The target is a thiol-disulfide isomerase from Paenibacillus beijingensis, or possibly one domain of it: MIKISDIQTFREKIGTEKPTVVVFKTEWCPDCRFIEPFIPELTELYKERFSFFQIDRDELPDLSEEYQIMGIPSFIVFKSGEEKSRYVNKLKKTRAEIEAFLDEASAICSKEAH

The starting design is a 75-residue minibinder: DEDDYYDYLERYFSRDRDLDFYLRRYEYAREWYEDYAERYPEDDEEDREYRRDYLELLEILEFFIRRKRREERRR

The two are predicted to dock like this:
């Protein structure tokens, strides 16, 4: 999963017509470590519906504050620069819960008329 | 592996950081651990590694907090 390291790149990557999932995380967080074994398979399963990027919350703290990232890992879905859905909390997130979120977000993004 | 995780934490947090950096991350991990212990007072096998990761994180942060406080008192 490609890491975004600056605000300008973030604004460019969320601006695409294809929906984008941004994962806010850190490498030291046990909850982020818990999801790491299955994240590669999830990104492959959803690659036709989403582009995936990660942000280190410690590297971009102002951006994380702007989006009210109160816990990690957290997921926000964007389309054409607009936030469409979020899964943000301090709870452990299972693969099934993340898949349910992504399926919901995909449906939301597909219902958008041009 | 837990040994790899502890080594990572030591390397990550050993870089020059101010006290606030450690304190904020310690508080985040402590609040999580307290919430987790209330919801799952008896750990199962699946959660044992997860709980140990948080205990190691807290231990490392406490070490660096104490070290940083000693450094500041000497100034």
């Amino acid at each position: 999963m490609i890491k975004i390291s600056d605000i300008q790149t973030f604004r460019e990557k969320i601006g695409t017509e294809k929906p984008t999932v941004v994962v806010f995380k850190t490498e030291w967080c046990p909850d982020c470590r818990f999801i790491e074994p299955f994240i590669p398979e999830l990104t492959e399963l959803y690659k036709e519906r989403f582009s995936f990027f990660q942000i280190d919350r410690d590297e971009l703290p102002d951006l994380s504050e702007e989006y009210q990232i109160m816990g990690i890992p957290s997921f926000i879905v964007f389309k054409s620069g607009e936030e469409k859905s979020r899964y943000v909390n301090k709870l452990k997130k299972t693969r099934a819960e993340i898949e349910a979120f992504l399926d919901e977000a995909s449906a939301i993004c597909s219902k958008e008329a041009h | 592996d837990e040994d790899d995780y502890y080594d990572y934490l030591e390397r990550y947090f050993s870089r020059d950081r101010d006290l606030d950096f450690y304190l904020r991350r310690y508080e985040y991990a402590r609040e999580w651990y307290e919430d987790y212990a209330e919801r799952y007072p008896e750990d199962d096998e699946e959660d044992r590694e997860y709980r140990r990761d948080y205990l190691e994180l807290l231990e490392i942060l406490e070490f660096f907090i104490r070290r940083k406080r000693r450094e500041e008192r000497r100034r």

The site combines the target's helical P30, D31, R33 and F34 with loop residues that include E27, W28, D58, G71, I72 and K90 to K92. The binder's first two helices surround W28, the second also reaches K90, and the third lies across P30 and D31. All structures and outcomes here are computed, with changes in binding reflecting how a structure prediction model rates each interface. Each candidate is built on the incumbent, the best design so far, and compared with it.

What happens with D53L/L57M, two mutations in the binder's third helix? The predicted effect is negative. M57 keeps the leucine's contacts with the target's W28 and P30, while L53 gains packing against F34 but gives up the aspartate's salt bridge to R33. The lost charge pair is a plausible cause, although the mutations come together and contacts also shift along the other helices.

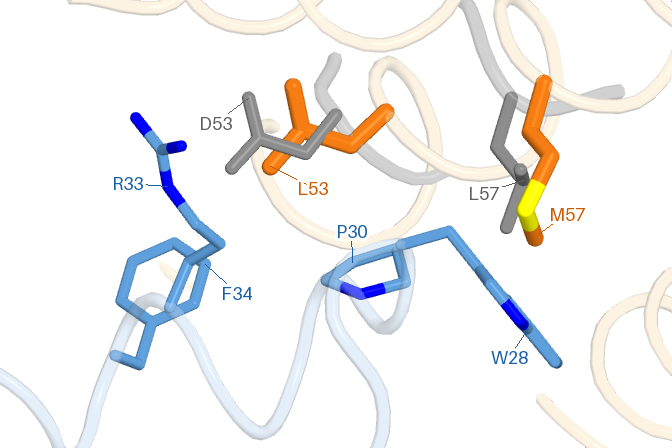
D53L/L57M is shown near the target's W28, P30, R33 and F34, with old side chains gray, new ones orange and target residues blue. In every panel, a dashed line is a polar contact in that particular model; a bond that most other predictions lack is treated as absent in the text.

How does F13E, in the first helix, fare? It is predicted to impair binding severely. The binder's F13 rests against the target's W28, and with glutamate there the model cannot place the binder with confidence. A charged carboxylate is probably a poor substitute for a nonpolar ring beside tryptophan.

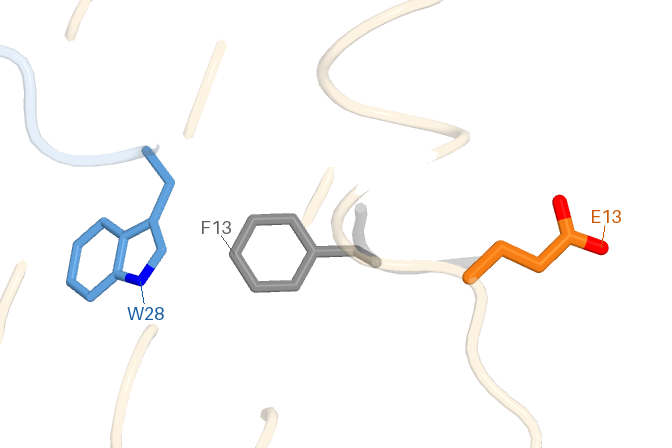
F13E is laid onto the earlier design's pose beside the target's W28.

Does D47N, which turns a third-helix acid into an amide, make a difference? The candidate ranks lower. D47 forms a salt bridge with the target's K92, which the neutral asparagine only grazes. The binder's E46 takes up the lysine instead, but its Y50 loses a hydrogen bond to the target's D31. The substitute pairing apparently does not make up for the losses.

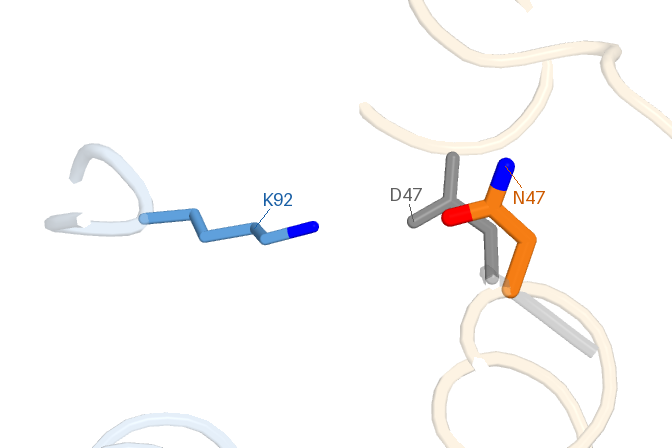
D47N is shown with the target's K92.

What about Y54F, also in the third helix? It is predicted to be harmful. The ring still sits against the target's P30 and D31, but without its hydroxyl it cannot hydrogen bond to D31. No other contact changes, which suggests that this bond is worth keeping.

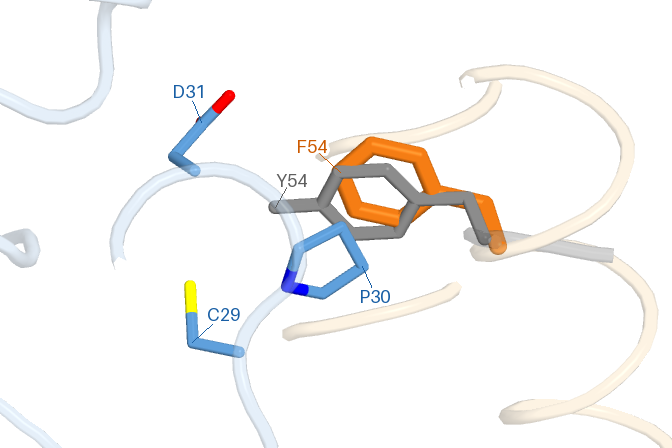
Y54F is shown with the target's C29, P30 and D31.

Can D1S, at the binder's N-terminus, matter? It is predicted to improve binding, and the candidate becomes the incumbent. D1 has no stable contact with the target, and serine merely brushes R33, but the binder's neighbouring E2 now forms a salt bridge with that arginine. The benefit may therefore be indirect, arising from how the end of the chain settles.

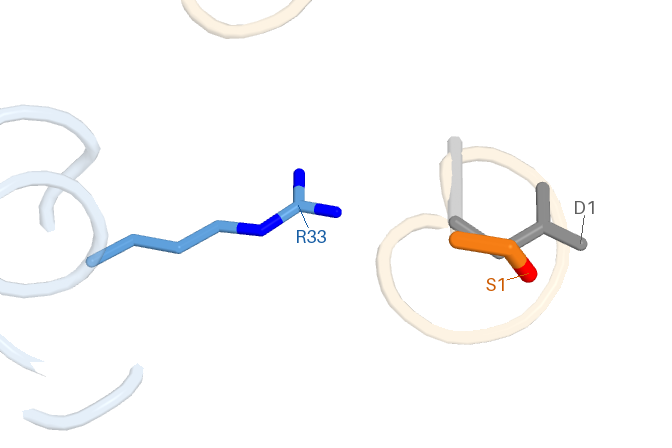
D1S is shown with the target's R33.

Where does D53S leave the design? It ranks far lower. Serine still touches the target's P30, but offers R33 only a hydrogen bond in place of a salt bridge, and the binder's E2 loses its bridge to R33 too. Together with the leucine candidate, this suggests that position 53 needs a negative charge.

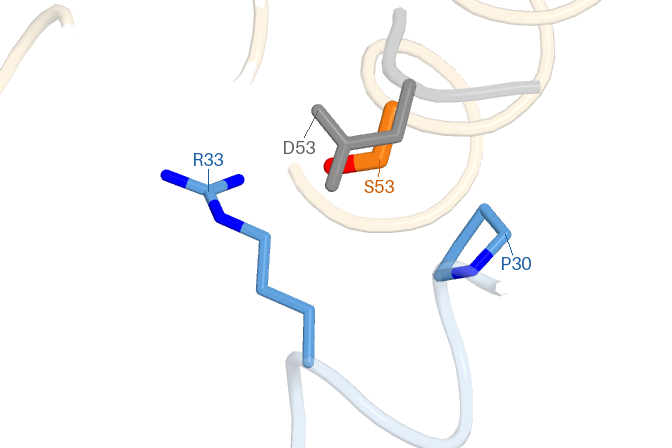
D53S is shown with the target's P30 and R33.

And if the binder takes F13W? The predicted effect is strongly negative. The phenylalanine's contact with the target's W28 gives way to a complex with no reliable arrangement. Since both glutamate and a larger aromatic fare badly, the position seems sensitive to shape as well as polarity.

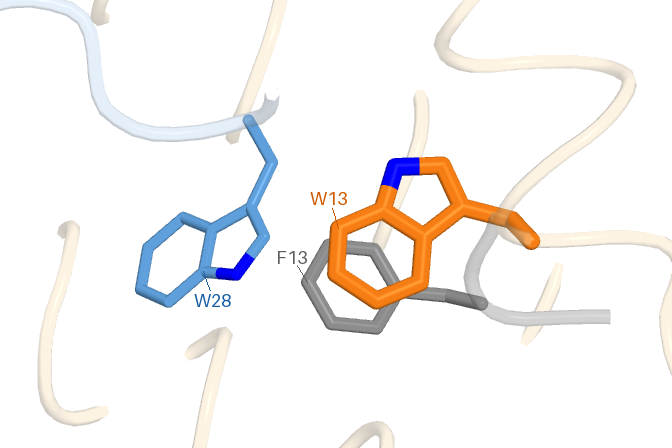
F13W is shown with the target's W28.

What does Y12M do, one position earlier? It is predicted to be very harmful. The binder's Y12 both leans on the target's W28 and hydrogen bonds to D58, and the methionine variant cannot be positioned confidently. Methionine has neither ring nor hydroxyl, so either loss, or both, could be responsible.

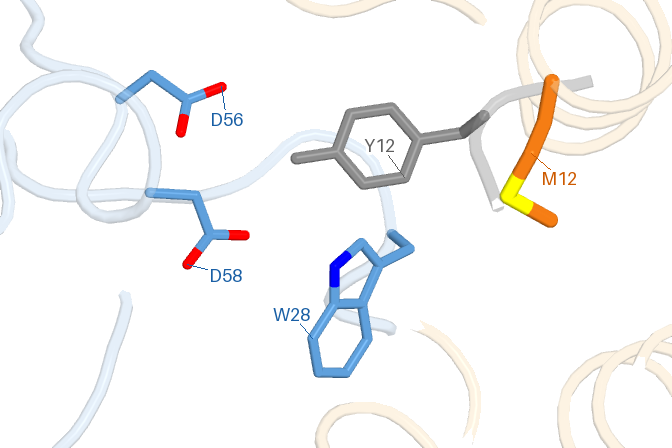
Y12M is shown with the target's W28, D56 and D58.

How does L9M/Y54I, spanning the first and third helices, compare? It ranks far below the incumbent. The binder's L9 lies against the target's W28, while Y54 covers P30 and hydrogen bonds to D31. With both replaced, the model settles on no dependable pose. Isoleucine cannot make the tyrosine's hydrogen bond, but the share due to L9M is unknown.

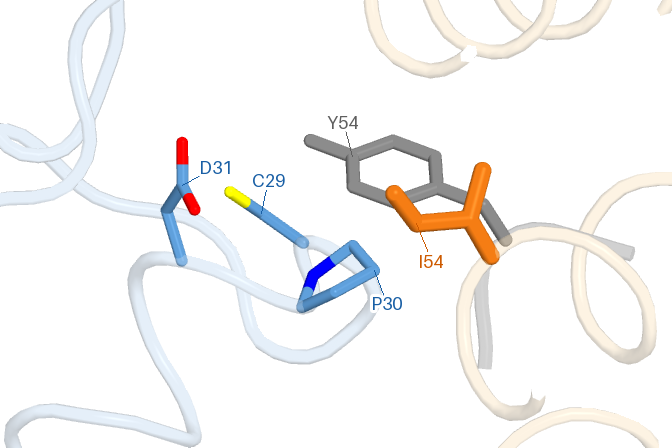
Y54I is shown with the target's C29, P30 and D31.

What comes of Y50M/D53E, a turn apart in the third helix? The predicted effect is positive, and both mutations are carried forward. M50 keeps the tyrosine's packing against the target's D31, F34 and K92, though not P30. E53 retains the P30 contact and the R33 salt bridge, and now also packs along the arginine, while the binder's E2 lets go of it. The longer acid may suit R33 better, but neither mutation can be credited alone.

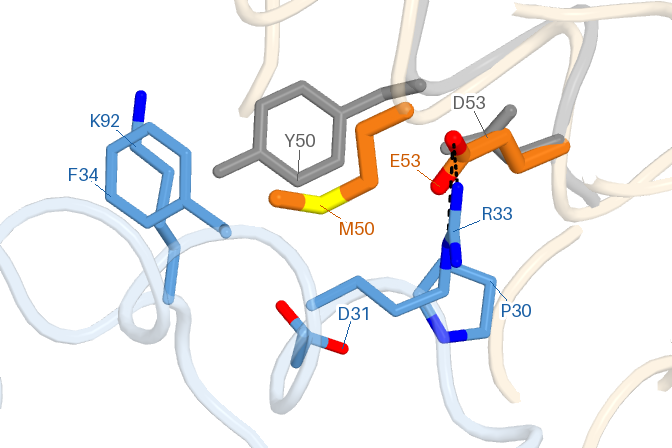
Y50M/D53E is shown with the target's P30, D31, R33, F34 and K92.

Turning to the second helix, what is the effect of R25A? It is predicted to impair binding. The binder's R25 lies along the target's W28 and ends in a salt bridge to D58. Alanine still touches the tryptophan but offers the aspartate nothing, so the missing charge pair is the likely cost.

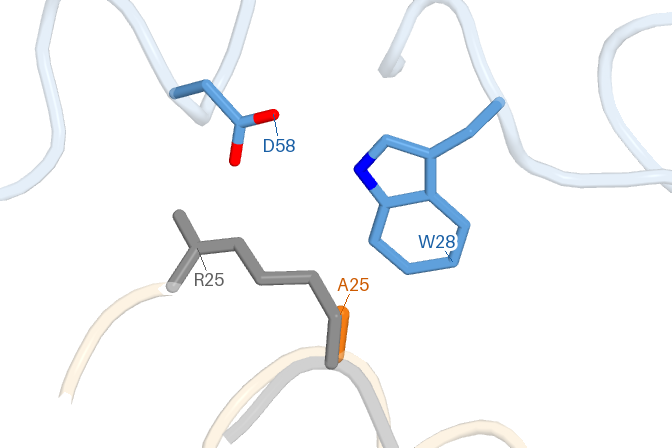
R25A is shown with the target's W28 and D58.

How about R25L/E31D, both in that helix? The pair is predicted to impair binding greatly. Leucine, like alanine, keeps contact with the target's W28 and drops the bridge to D58. Meanwhile, shortening the binder's E31 to aspartate breaks its salt bridge with the target's K90, presumably for lack of reach. Losing both pairings may explain the size of the drop, though their effects cannot be separated.

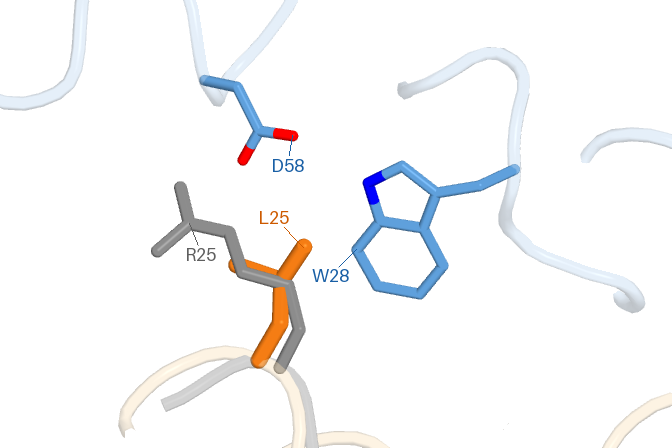
R25L is shown with the target's W28 and D58.

What follows from W32R, further along the second helix? It ranks higher and becomes the incumbent. The binder's tryptophan offers a hydrogen bond to the target's D31. Arginine forms a salt bridge there, hydrogen bonds to the backbone of K90, and packs against K90 and L91. The binder's Y36 also gains contacts with the target's D31 and K92, and M50 reaches P30. A long, positive side chain seems well suited to linking the acid with the nearby loop.

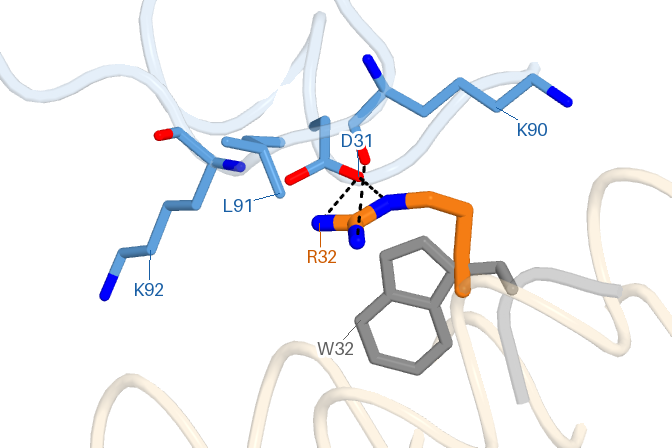
W32R is shown with the target's D31, K90, L91 and K92.

Back in the first helix, does Y8M change anything? It is predicted to be harmless but no help, so the incumbent stays. Methionine keeps the tyrosine's contact with the target's E27 and loses the one with W28, while the binder's Y54 drops a hydrogen bond to the backbone of the target's D31. Unlike Y12, this tyrosine appears replaceable.

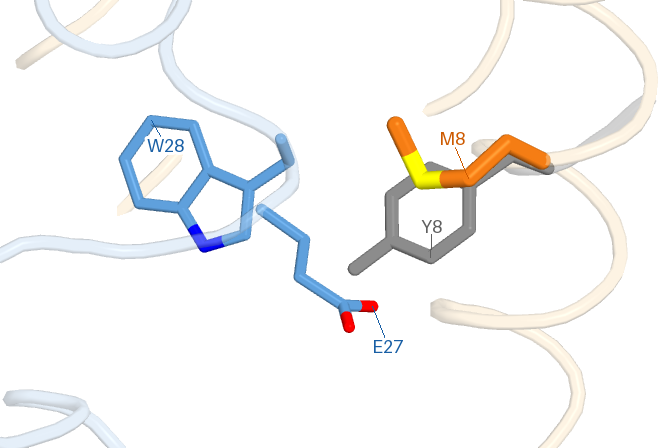
Y8M is shown with the target's E27 and W28.

What if Y8M is paired with a loop mutation, as Y8M/D16F? The candidate ranks about level with the incumbent, and neither mutation is kept. M8 behaves as before, and the binder's position 16 makes no lasting target contact as either aspartate or phenylalanine. The added ring apparently has no target surface to cover.

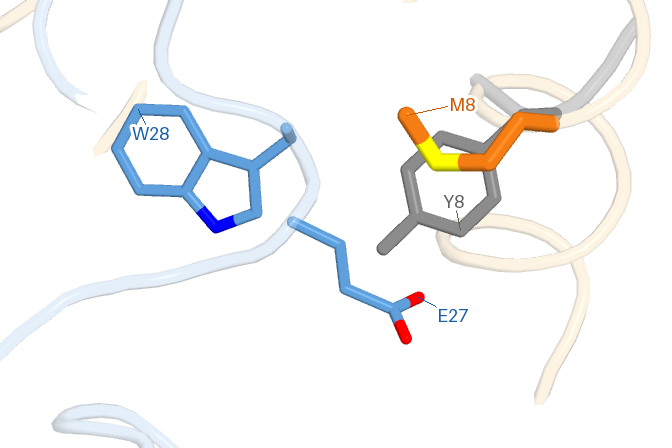
Y8M is shown again with the target's E27 and W28.

How does the second helix respond to E31I/R39Q? The predicted effect is negative. Glutamine removes the positive charge that the binder's R39 holds near the target's K92, and lightly touches L91. Isoleucine, however, abandons the salt bridge to K90, and the binder's Y28 loses contact with that lysine too. Any relief from repulsion may be outweighed by these losses, but R39Q is not tested alone.

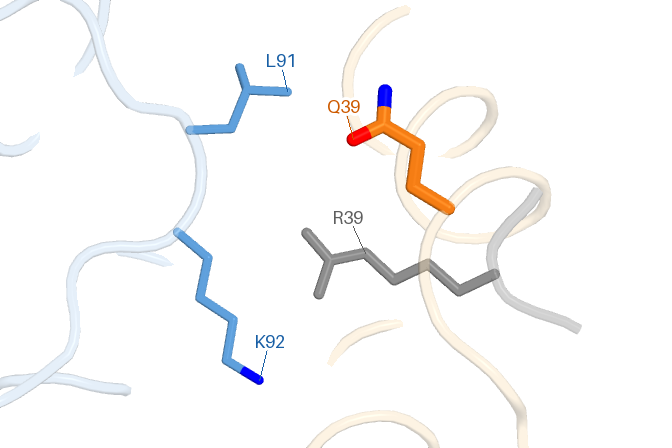
R39Q is shown with the target's L91 and K92.

Does L23Q, earlier in that helix, shift the outcome? Predicted binding is essentially unchanged, and the incumbent stands. Neither leucine nor glutamine engages the target consistently, which probably explains why the change in polarity is tolerated.

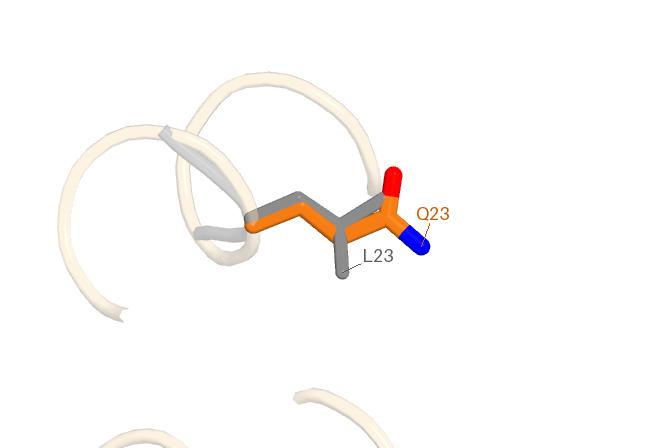
L23Q is shown with no target residue close enough to be drawn.

What is the result of F13L/Y36A, in the first and second helices? It ranks lower. Leucine does not maintain the phenylalanine's contact with the target's W28. Alanine gives up the tyrosine's hydrogen bond to the target's D31 and its packing against D31 and K92. Both smaller side chains withdraw from the interface, so either could account for the decline.

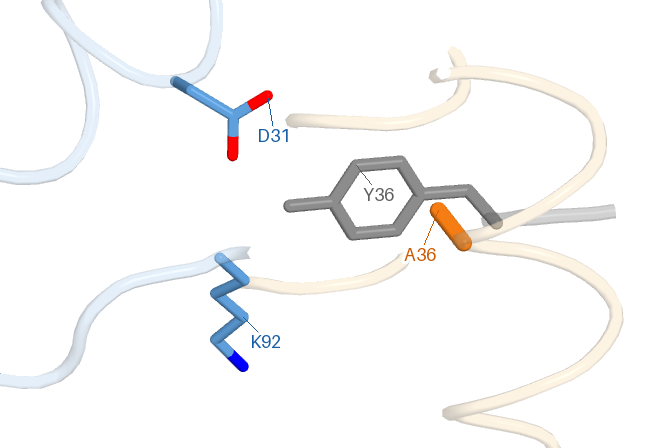
Y36A is shown with the target's D31 and K92.

The best design overall carries D1S/W32R/Y50M/D53E, ranks far higher than the start and has a confidently predicted interface: SEDDYYDYLERYFSRDRDLDFYLRRYEYARERYEDYAERYPEDDEEDREMRREYLELLEILEFFIRRKRREERRR

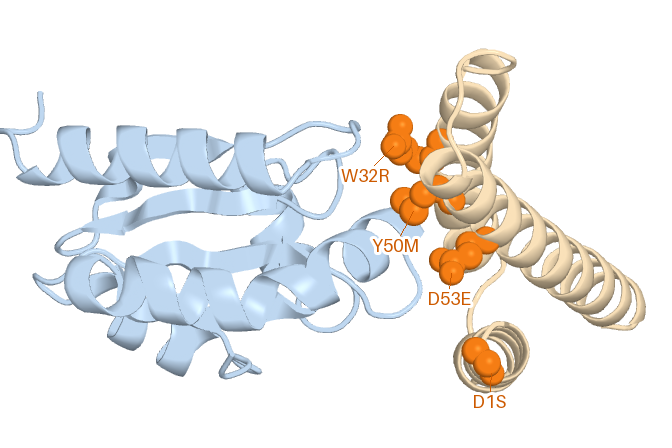
The final complex is shown with the target pale blue, the binder pale orange and side chains that differ from the start as orange spheres.

The predictions favor a binder that encloses the target's W28 and answers the surrounding charges. The binder's Y5, L9, Y12, F13, R25, Y28 and L57 all pack against that tryptophan, with Y5 and Y28 also hydrogen bonding to the target's backbone at W28 and I72 respectively. Phenylalanine at 13 and tyrosine at 12 look especially hard to replace, whereas position 8 accepts methionine.

Around this centre, the target's acids are best met by positive charges and hydroxyl groups: the binder's R25 and Y12 for D58, and its R32, Y36 and Y54 for D31. The target's basic residues favor binder acids, with glutamate at 53 for R33, glutamate at 31 for K90 and aspartate at 47 for K92. Methionine at binder position 50 covers the target's P30 and F34, and serine is preferred to aspartate at position 1.

The predictions argue against neutralizing those salt bridges, removing the hydroxyl at 54, or putting an acid or a bulkier ring at 13. Shortening the acid at 31 is also suspect, while the changes tried away from the interface, at 16 and 23, offer no predicted gain.